# Fitting an antibody to an acidic face of phosphoribosyl-ATP pyrophosphatase

A surface crowded with carboxylates poses a chemical problem: each is comfortable in water, and a binder that covers it must repay the lost hydration. This site on bacterial phosphoribosyl-ATP pyrophosphatase set that problem across several helices, with lysines and nonpolar side chains mixed among the acids. All structures and binding outcomes here were computed predictions, and none was measured in an experiment.

Target sequence: MNNEQSLAFLSKLEKVIQDRLQNPSEESYTSKIAQKGVNKVAQKVGEEAVETVIEAVNGTEELLKEEAADLIYHLLLLLNYKGLELKDIVKVLEKRHS

Starting antibody Fv: VH: QVQLVESGGGVVQPGRSLRLSCAASGFTFSRSDMHWVRQTPDRGLEWVAIIKYEDGRTFYADSVKGRFTISRDNYKNTLYLQMNSLRAEDTAVYFCARYLSEPGVGPGMDYWGQGTLVTVSS VL: DIQMTQSPSTLSASVGDRVTITCRASQSVLRRLAWYQQKPGKAPKLLIYKADNLATGVPSRFSGSGSGTEFTLTISGLQPDDFVTYYCLQYRNLYTFGQGTKVEIK

Predicted starting complex, target first:
Amino acid sequence: MNNEQSLAFLSKLEKVIQDRLQNPSEESYTSKIAQKGVNKVAQKVGEEAVETVIEAVNGTEELLKEEAADLIYHLLLLLNYKGLELKDIVKVLEKRHS
Amino acid sequence: QVQLVESGGGVVQPGRSLRLSCAASGFTFSRSDMHWVRQTPDRGLEWVAIIKYEDGRTFYADSVKGRFTISRDNYKNTLYLQMNSLRAEDTAVYFCARYLSEPGVGPGMDYWGQGTLVTVSS
Amino acid sequence: DIQMTQSPSTLSASVGDRVTITCRASQSVLRRLAWYQQKPGKAPKLLIYKADNLATGVPSRFSGSGSGTEFTLTISGLQPDDFVTYYCLQYRNLYTFGQGTKVEIK
């Protein structure tokens, strides 16, 4: 998978998250965490961020990739829970470089 | 419905070999990490091996390293455990298990087979 | 090599009780700890992963907590089907099960 295909997957993942927020199911992790409210979603972001830092400093490449993936996932979930999308964050970053 | 069915267990003498199979259905086998786990009354559950779906890497418990080989056939939806140089302490019920690897859910062996008994005795 | 020690090995309780099972790791596993339930003659069933996340279909009376080297599984309001064996699993460095805790009816 080339870099453009890998980055495009974030958009597909965000669409899955949006669908699971709009169409809740007891089988869906995303639905279950979202049902617990914004404080629980925010807690998950904080937990994954701390674990990402620990694996970066004193872990393995494989575990760092897993924790970073979990962090990205939960950050996307938190943004979409609050009615934002990844593109809104990218616009902030682009404005800072322009 | 997810199903995992182990086969190939039996009674064998020490030093001999045995090959276990695990037939999978009801999920995308080729995109799942797969494990072998064994159980005895006195030692409980013991993880044996994993094969990763993405790159095919394999990892083993120290107790079986060099003697056991985990493999898979994605065309047949079948997981294998080749067990060589068997010892009495390898006597156990052997389970295959699917590893849940979806984004955001985290790792877990969420579906297991019924187990197949391997008895190593002289 | 990470060693896992469960306590107690056996726990006696009554229907409706709240019970707690503990796992200790020989070194930090962060939150990479899972809990499994096993009924006699059956394969283990995943209850909790990443220390505190309920697996699909697991009743809310089960909860997990902890990080690092100390973890707990709590069952609030024991039901008849809960009098079975429980195992923890660390998965930070390969995979290591605890020795199990049998929950028995008093």
């Amino acid at each position: 998978m080339n870099n453009e295909q890998s980055l495009a997957f974030l958009s597909k993942l965000e669409k899955v998250i949006q669908d699971r927020l709009q169409n809740p199911s007891e089988e869906s992790y995303t639905s279950k965490i979202a049902q617990k409210g914004v404080n629980k979603v925010a807690q998950k972001v904080g937990e994954e961020a701390v674990e990402t830092v620990i694996e970066a400093v004193n872990g393995t490449e494989e575990l760092l990739k897993e924790e970073a993936a979990d962090l990205i996932y939960h950050l996307l979930l938190l943004l979409n829970y609050k009615g934002l999308e990844l593109k809104d964050i990218v616009k902030v970053l682009e404005k800072r470089h322009s | 419905q997810v199903q995992l069915v182990e086969s190939g267990g039996g009674v064998v003498q020490p030093g001999r070999s045995l090959r276990l199979s695990c037939a999978a259905s009801g999920f995308t086998f080729s995109r799942s990490d797969m494990h072998w786990v064994r159980q005895t009354p006195d030692r409980g559950l013991e993880w044996v091996a994993i094969i990763k779906y993405e790159d095919g890497r394999t990892f083993y418990a120290d107790s079986v390293k060099g003697r056991f080989t985990i493999s898979r056939d994605n065309y047949k939806n079948t997981l294998y455990l080749q067990m060589n140089s068997l010892r009495a302490e390898d006597t156990a019920v052997y389970f295959c298990a699917r590893y849940l690897s979806e984004p955001g859910v985290g790792p877990g062996m969420d579906y297991w087979g019924q187990g197949t008994l391997v008895t190593v005795s002289s | 090599d990470i060693q896992m020690t469960q306590s107690p090995s056996t726990l006696s309780a009554s229907v409706g009780d709240r019970v707690t099972i503990t796992c200790r790791a020989s070194q930090s596993v962060l939150r990479r700890l899972a809990w499994y339930q096993q009924k006699p003659g059956k394969a283990p069933k995943l209850l909790i992963y990443k220390a505190d996340n309920l697996a699909t279909g697991v009743p809310s009376r089960f909860s997990g907590s902890g990080s690092g080297t100390e973890f707990t599984l709590t069952i609030s309001g024991l039901q008849p089907d809960d009098f079975v064996t429980y195992y923890c699993l660390q998965y930070r460095n390969l995979y290591t099960f605890g020795q199990g805790t049998k929950v028995e009816i008093k």

Residues are numbered sequentially along each chain, with the antibody's marked heavy or light. Each trial applied its swaps to the running best, initially the starting design.

## The rim of the acidic patch

Trial 1, heavy E102K with light Y49F+D52E+R92G, was computed to be strongly unfavorable. Light Asp52 had formed salt bridges with target Lys40 and Lys44, while light Arg92 had paired with target Glu55 and hydrogen-bonded to the Asn58 backbone. Light Tyr49 had only grazed target Tyr29, and heavy Glu102 had no lasting partner. The variant could not be placed reliably, leaving its contacts unknown.

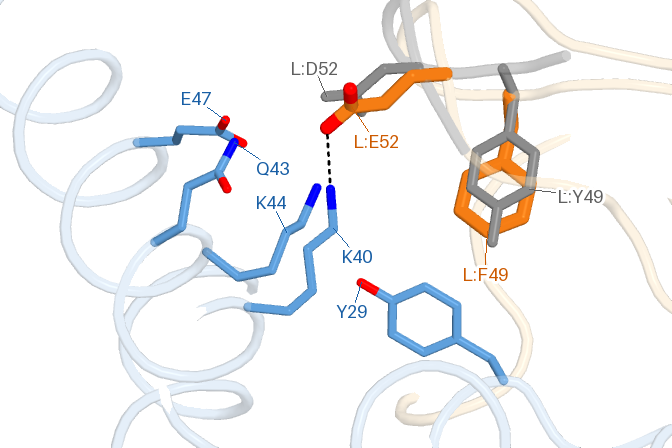
Light D52E+Y49F near target Tyr29, Lys40 and Lys44, with old side chains gray, new ones orange and target residues blue. The close-ups each come from a single predicted structure, whose polar contacts are dashed; the discussion ignores those that don't recur across predictions.

In trial 2, light D52E+R92V was expected to give a much weaker binder, and no dependable binding arrangement emerged. Glutamate kept the charge that had engaged the target's lysines but extended its reach, at a position already close to target Glu47. Valine could not reproduce the salt bridge to target Glu55. Either swap might have been responsible.

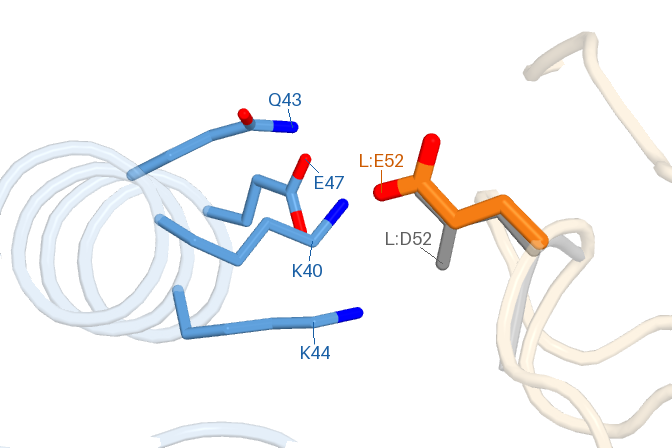
Light D52E, laid onto the earlier design's pose, beside target Lys40, Lys44 and Glu47.

Heavy K52Y with light T56Q, trial 3, was computed to be very unfavorable. Heavy Lys52 had paired with target Glu62, and light Thr56 had rested against target Glu27. Losing the ion pair was a plausible cost, but the variant's position was uncertain and neither swap was tested alone.

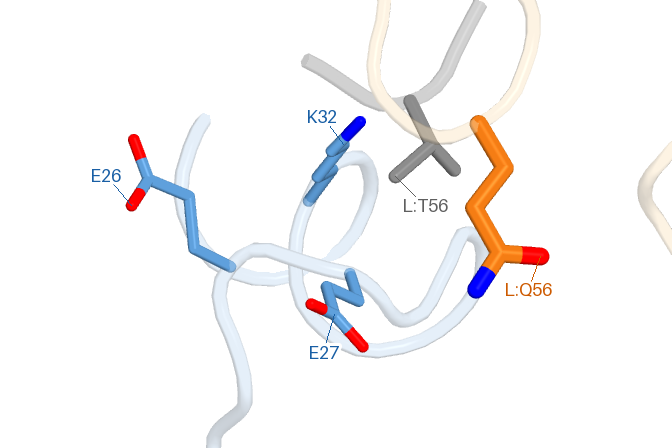
Light T56Q with target Glu26, Glu27 and Lys32.

Trial 4 introduced light L30V+R32N, and a far weaker binder was expected. Light Leu30 had lain against target Ile54 and Glu55; light Arg32 had covered target Leu63 and bridged to Glu66 and Glu67. No reliable complex resulted. Both replacements were shorter and asparagine was neutral, so reach and charge may both have mattered.

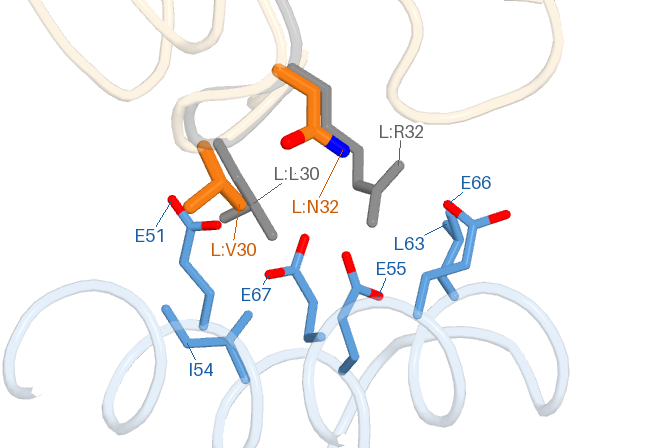
Light L30V+R32N, laid onto the earlier design's pose, near target Ile54, Leu63, Glu66 and Glu67.

Light L54Q+R92S was computed to be highly unfavorable in trial 5, with no settled placement on the target. Light Leu54 had merely brushed target Lys32, whereas light Arg92 had held target Glu55 and Asn58. Glycine, valine and serine at light 92 had now all accompanied large losses, which implicated the arginine without isolating it.

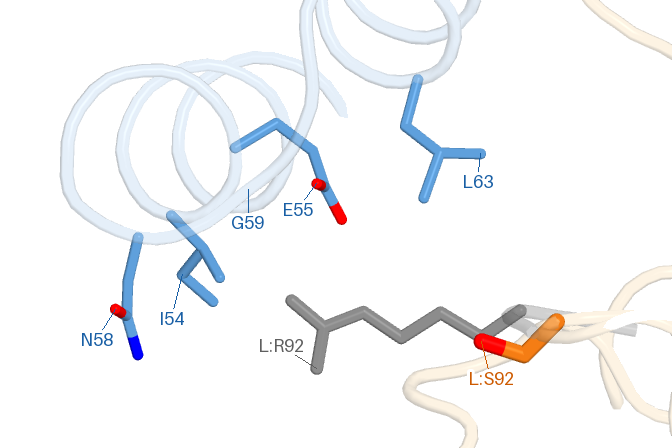
Light R92S beside target Glu55, Asn58 and Leu63.

## Light CDR1 and the helix opposite

Trial 6 combined heavy S101L+G104P with light L30R+T56L and was expected to yield a stronger binder. Light Arg30 kept the leucine's contact with target Ile54, exchanged packing against Glu55 for Glu51, and formed a salt bridge with Glu51. Arginine can suit such a mixed spot because its charged tip sits on a hydrocarbon stem. Meanwhile, light Arg31 gave up its salt bridges to target Glu48 and Glu51 and its packing against Glu47.

Light Leu56 rested on target Glu27 as threonine had, heavy 101 still lacked a steady partner, and heavy Pro104 grazed only Tyr73 of the target residues that glycine had brushed. Nearby, heavy Val105 gained packing against target Leu13 and Tyr73, although heavy Glu102 approached the like-charged target Glu66. No single swap could take the credit, and all four entered the running best.

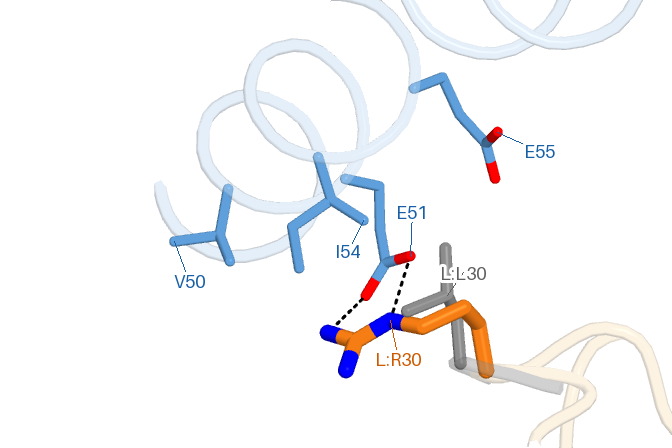
Light L30R with target Val50, Glu51, Ile54 and Glu55.

Light R30V+R31I, in trial 7, was computed to be unfavorable. Valine still touched target Ile54 and isoleucine still touched Glu51, but the arginines' salt bridges to target Glu51 and Glu47 were gone, as was that between light Asp52 and target Lys44. Bridges gained from light Arg32 to target Glu66 and from light Lys50 to target Glu51 apparently did not compensate.

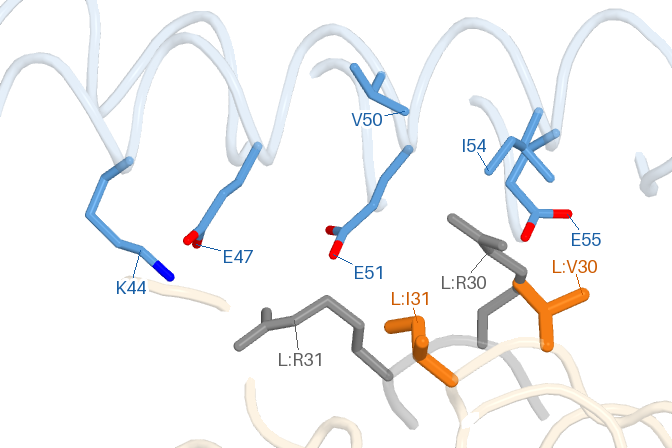
Light R30V+R31I facing target Glu47, Glu51 and Ile54.

With light R30K+A55Y, trial 8 was expected to produce a much weaker binder. Its contacts could not be assigned reliably. Lysine kept the charge but may have fitted target Glu51 and Ile54 less well than arginine. Alternatively, tyrosine may have been too bulky where light Ala55 had just reached target Lys32.

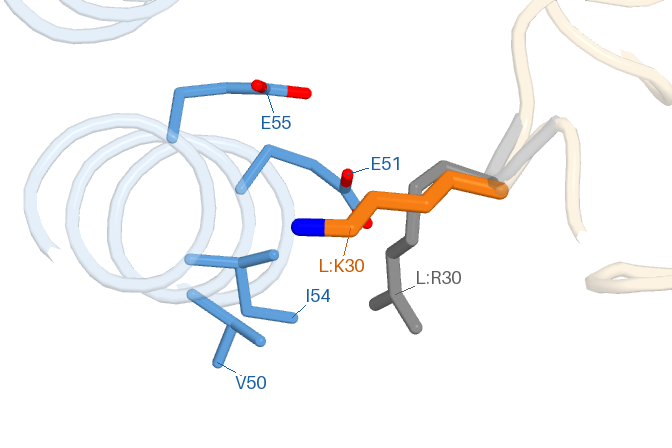
Light R30K, laid onto the earlier design's pose, near target Glu51 and Ile54.

## The tip of heavy CDR3 and the central carboxylates

Trial 9, heavy P103I+V105I, was computed to be favorable and became the running best. Heavy Pro103 had scarcely reached target Asp70, whereas isoleucine nestled against target Tyr29, Asp70, Tyr73 and His74. Aromatic rings offer broad surfaces for a branched hydrocarbon to cover. Heavy Ile105 met target Leu13 and Tyr73 as valine had, so the contacts pointed to heavy 103 as the likelier source of the gain.

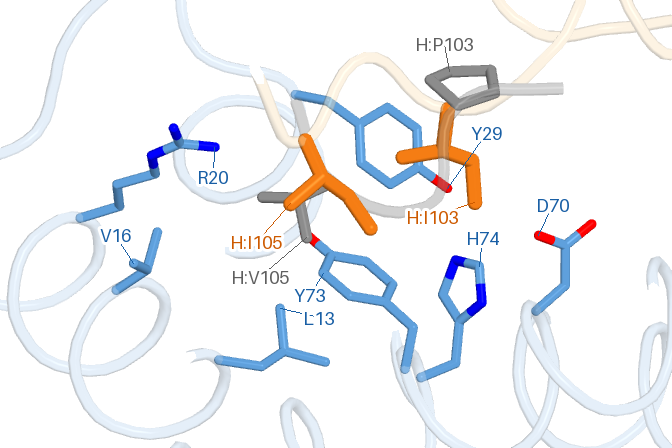
Heavy P103I+V105I among target Leu13, Tyr29, Asp70, Tyr73 and His74.

After light R32L+D52N in trial 10, a far weaker binder was expected, and its position on the target was unresolved. The swaps removed the charges that had paired light Arg32 with target Glu67 and light Asp52 with target Lys44. Leucine might still have covered target Leu63, and asparagine might have eased repulsion from Glu47, but any such benefit seemed insufficient.

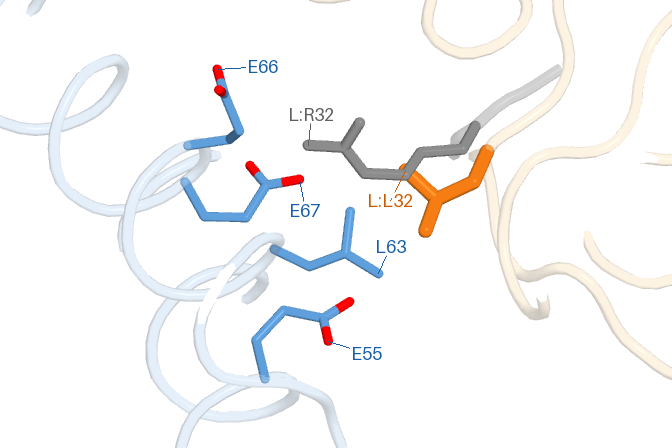
Light R32L beside target Leu63, Glu66 and Glu67.

Trial 11 made light R30K+K50R, a pair computed to be strongly unfavorable. Light Lys50 had sat among target Glu48, Glu67 and Asp70, and light Arg30 had paired with target Glu51. Net charge was unchanged, yet no trustworthy complex formed. Shape therefore seemed to matter: a compact ammonium group and a flat guanidinium group need different room and hydrogen-bond geometry.

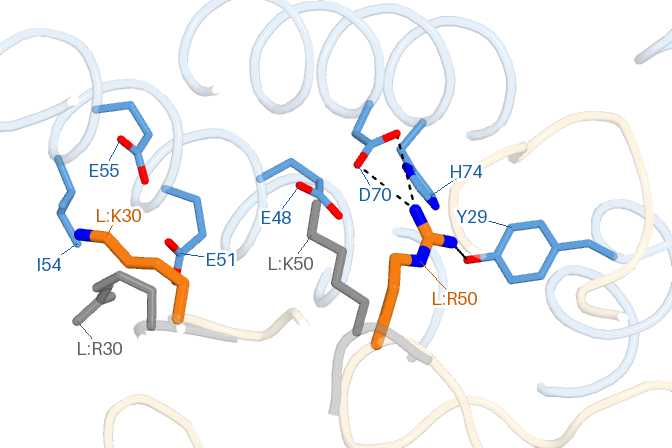
Light R30K+K50R with target Glu48, Glu51, Ile54 and Asp70.

Heavy R57K+I105V left predicted binding about the same in trial 12 and was not kept. Neither residue at heavy 57 made a persistent contact in this comparison. Valine at heavy 105 retained target Leu13 but lost Tyr73. That tolerance supported the inference that heavy Ile103 had supplied most of the gain in trial 9.

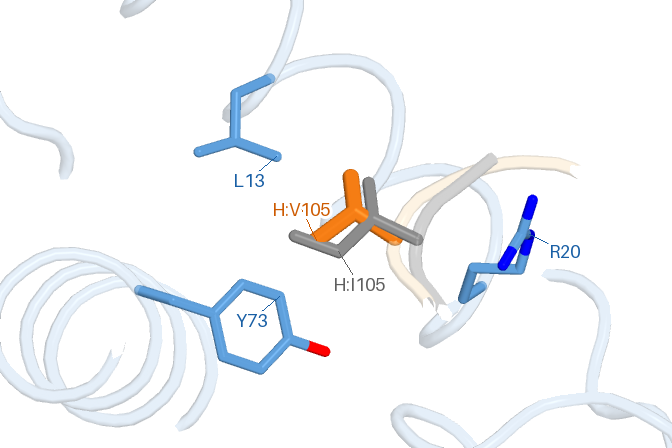
Heavy I105V near target Leu13, Arg20 and Tyr73.

Trial 13 joined heavy E102Y+I105L to light R32Y+R92Q, and the variant was expected to be a much weaker binder. It removed heavy Glu102's charge from near target Glu66 and Asp70 and reshaped the side chain against Leu13 and Tyr73. It also removed the light-chain cations paired with target Glu67 and Glu55. Those losses may have dominated, though the complex was too uncertain to tell.

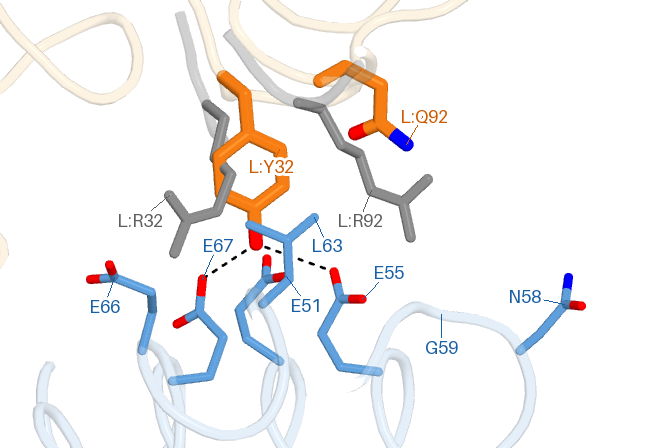
Light R32Y+R92Q beside target Glu55, Leu63 and Glu67.

Heavy I103A with light K50Y, trial 14, was computed to be very unfavorable and yielded no reliable placement. Alanine lacked the bulk that had met the target's aromatic rings, while tyrosine could not balance the charges of target Glu48, Glu67 and Asp70 as lysine had. Their separate costs remained unknown.

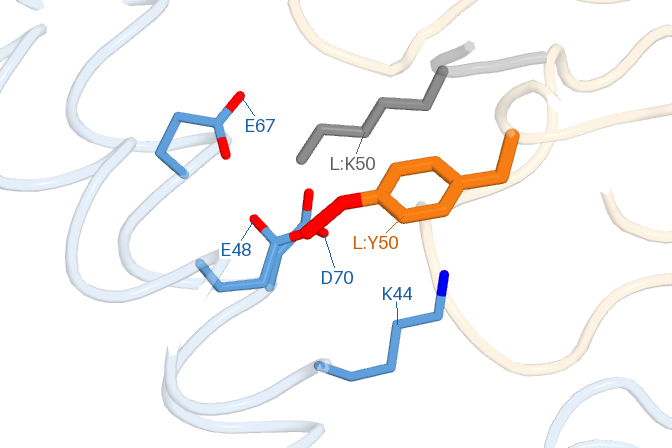
Light K50Y among target Lys44, Glu48, Glu67 and Asp70.

## The outer loops and the flanks of heavy CDR3

In trial 15, heavy K52D with light R31S was expected to make a far weaker binder. Aspartate reversed a charge that had paired with target Glu62. Serine gave up the means to bridge to target Glu47, though it also removed a cation from near Lys44. Poorer charge matching was a reasonable inference, but there was no dependable complex to confirm it.

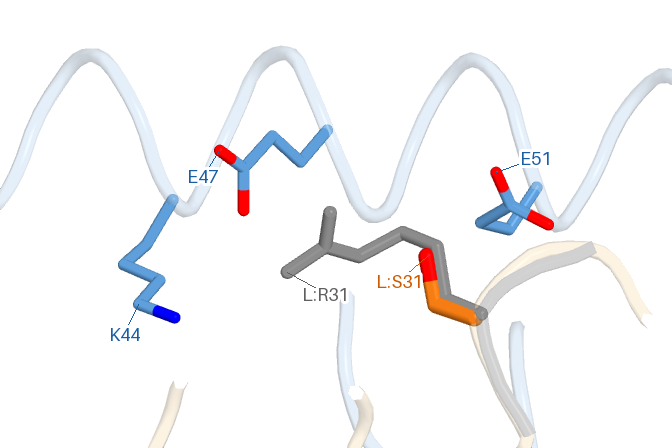
Light R31S, laid onto the earlier design's pose, with target Lys44, Glu47 and Glu51.

Trial 16, heavy L100K with light R30Y+L56T+N93S, was computed to be highly unfavorable. Light Tyr30 stayed against target Ile54 and hydrogen-bonded to Asn58, but lost arginine's packing and salt bridge with Glu51. Light 56 still rested on target Glu27, and heavy 100 and light 93 had no steady partners before or after. The lost ion pair was the most visible cost, although effects within the antibody could not be excluded.

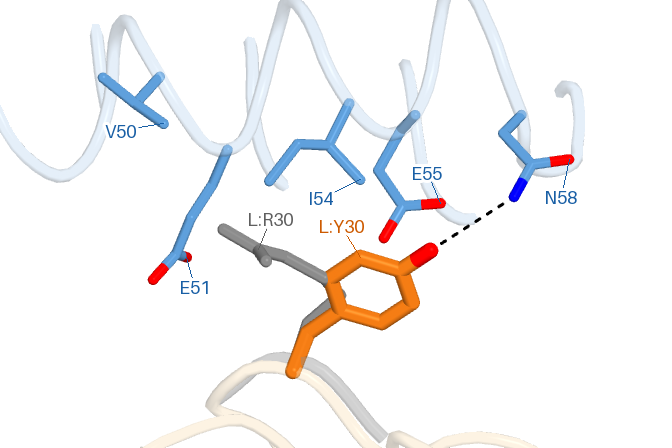
Light R30Y near target Glu51, Ile54 and Asn58.

Light R31V+R92Y followed in trial 17, where a much weaker binder was expected. Valine preserved packing against target Glu51 but lost the salt bridge to Glu47. Tyrosine preserved packing against target Leu63 but replaced the Glu55 salt bridge with a hydrogen bond. Neutral contacts appeared to be poor substitutes for ion pairs, even though heavy Glu102 no longer lay close to target Asp70.

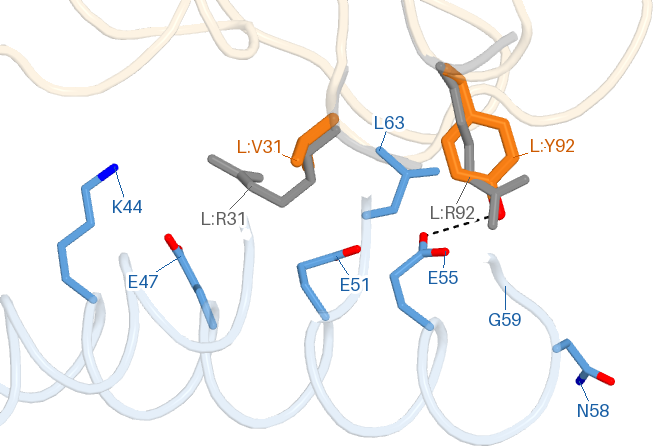
Light R31V+R92Y with target Glu47, Glu51, Glu55 and Leu63.

Heavy L100F+M109A was computed to be favorable in trial 18 and was carried forward. Neither position held a steady contact with the target before or after, so direct contacts did not explain the result. Heavy Ile105 did gain packing against target Phe9, suggesting that the swaps might have adjusted how the loop presented its tip.

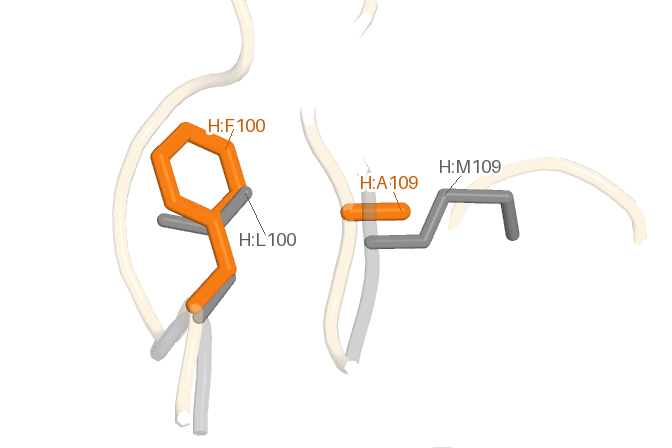
Heavy L100F+M109A, with no target residue close enough to be drawn.

## The interface as a whole

The best design overall came from trial 18 and carried heavy L100F+S101L+P103I+G104P+V105I+M109A with light L30R+T56L. It was expected to be a far stronger binder than the starting antibody, with moderate confidence in its modelled interface.

Final sequence: VH: QVQLVESGGGVVQPGRSLRLSCAASGFTFSRSDMHWVRQTPDRGLEWVAIIKYEDGRTFYADSVKGRFTISRDNYKNTLYLQMNSLRAEDTAVYFCARYFLEIPIGPGADYWGQGTLVTVSS VL: DIQMTQSPSTLSASVGDRVTITCRASQSVRRRLAWYQQKPGKAPKLLIYKADNLALGVPSRFSGSGSGTEFTLTISGLQPDDFVTYYCLQYRNLYTFGQGTKVEIK

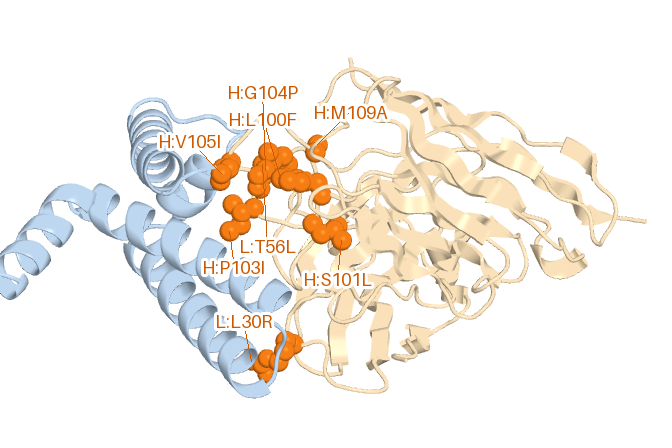
The whole final complex, with the target pale blue, the binder pale orange and side chains that differ from the start as orange spheres.

The predictions favored a light chain that met the target's acids with well-placed cations: Arg30 against target Glu51, Arg31 against target Glu47, Arg32 against target Glu67, Arg92 against target Glu55, and Lys50 among target Glu48, Glu67 and Asp70. Arginines also covered the nonpolar target Ile54 and Leu63. At the edges, light Asp52 and Asn53 engaged target Lys44, while target Glu62 paired with heavy Lys52 or Arg57, depending on the design.

In heavy CDR3, the predictions favored hydrophobic packing: isoleucine at 103 against target Tyr29, Tyr73 and His74, and isoleucine or valine at heavy 105 against target Leu13. Heavy Phe100 and Ala109 were favored as a pair, probably indirectly.

The swaps to avoid, according to the predictions, were those that neutralized or reversed the salt-bridging charges, even where packing survived. Charge-preserving swaps at light 30, 50 and 52 also appeared only in unfavorable combinations. Since no swap was tried alone, the evidence was firmest for the overall pattern: cations of suitable length and shape over the acidic helices, and a hydrophobic loop tip on the aromatic patch beside them.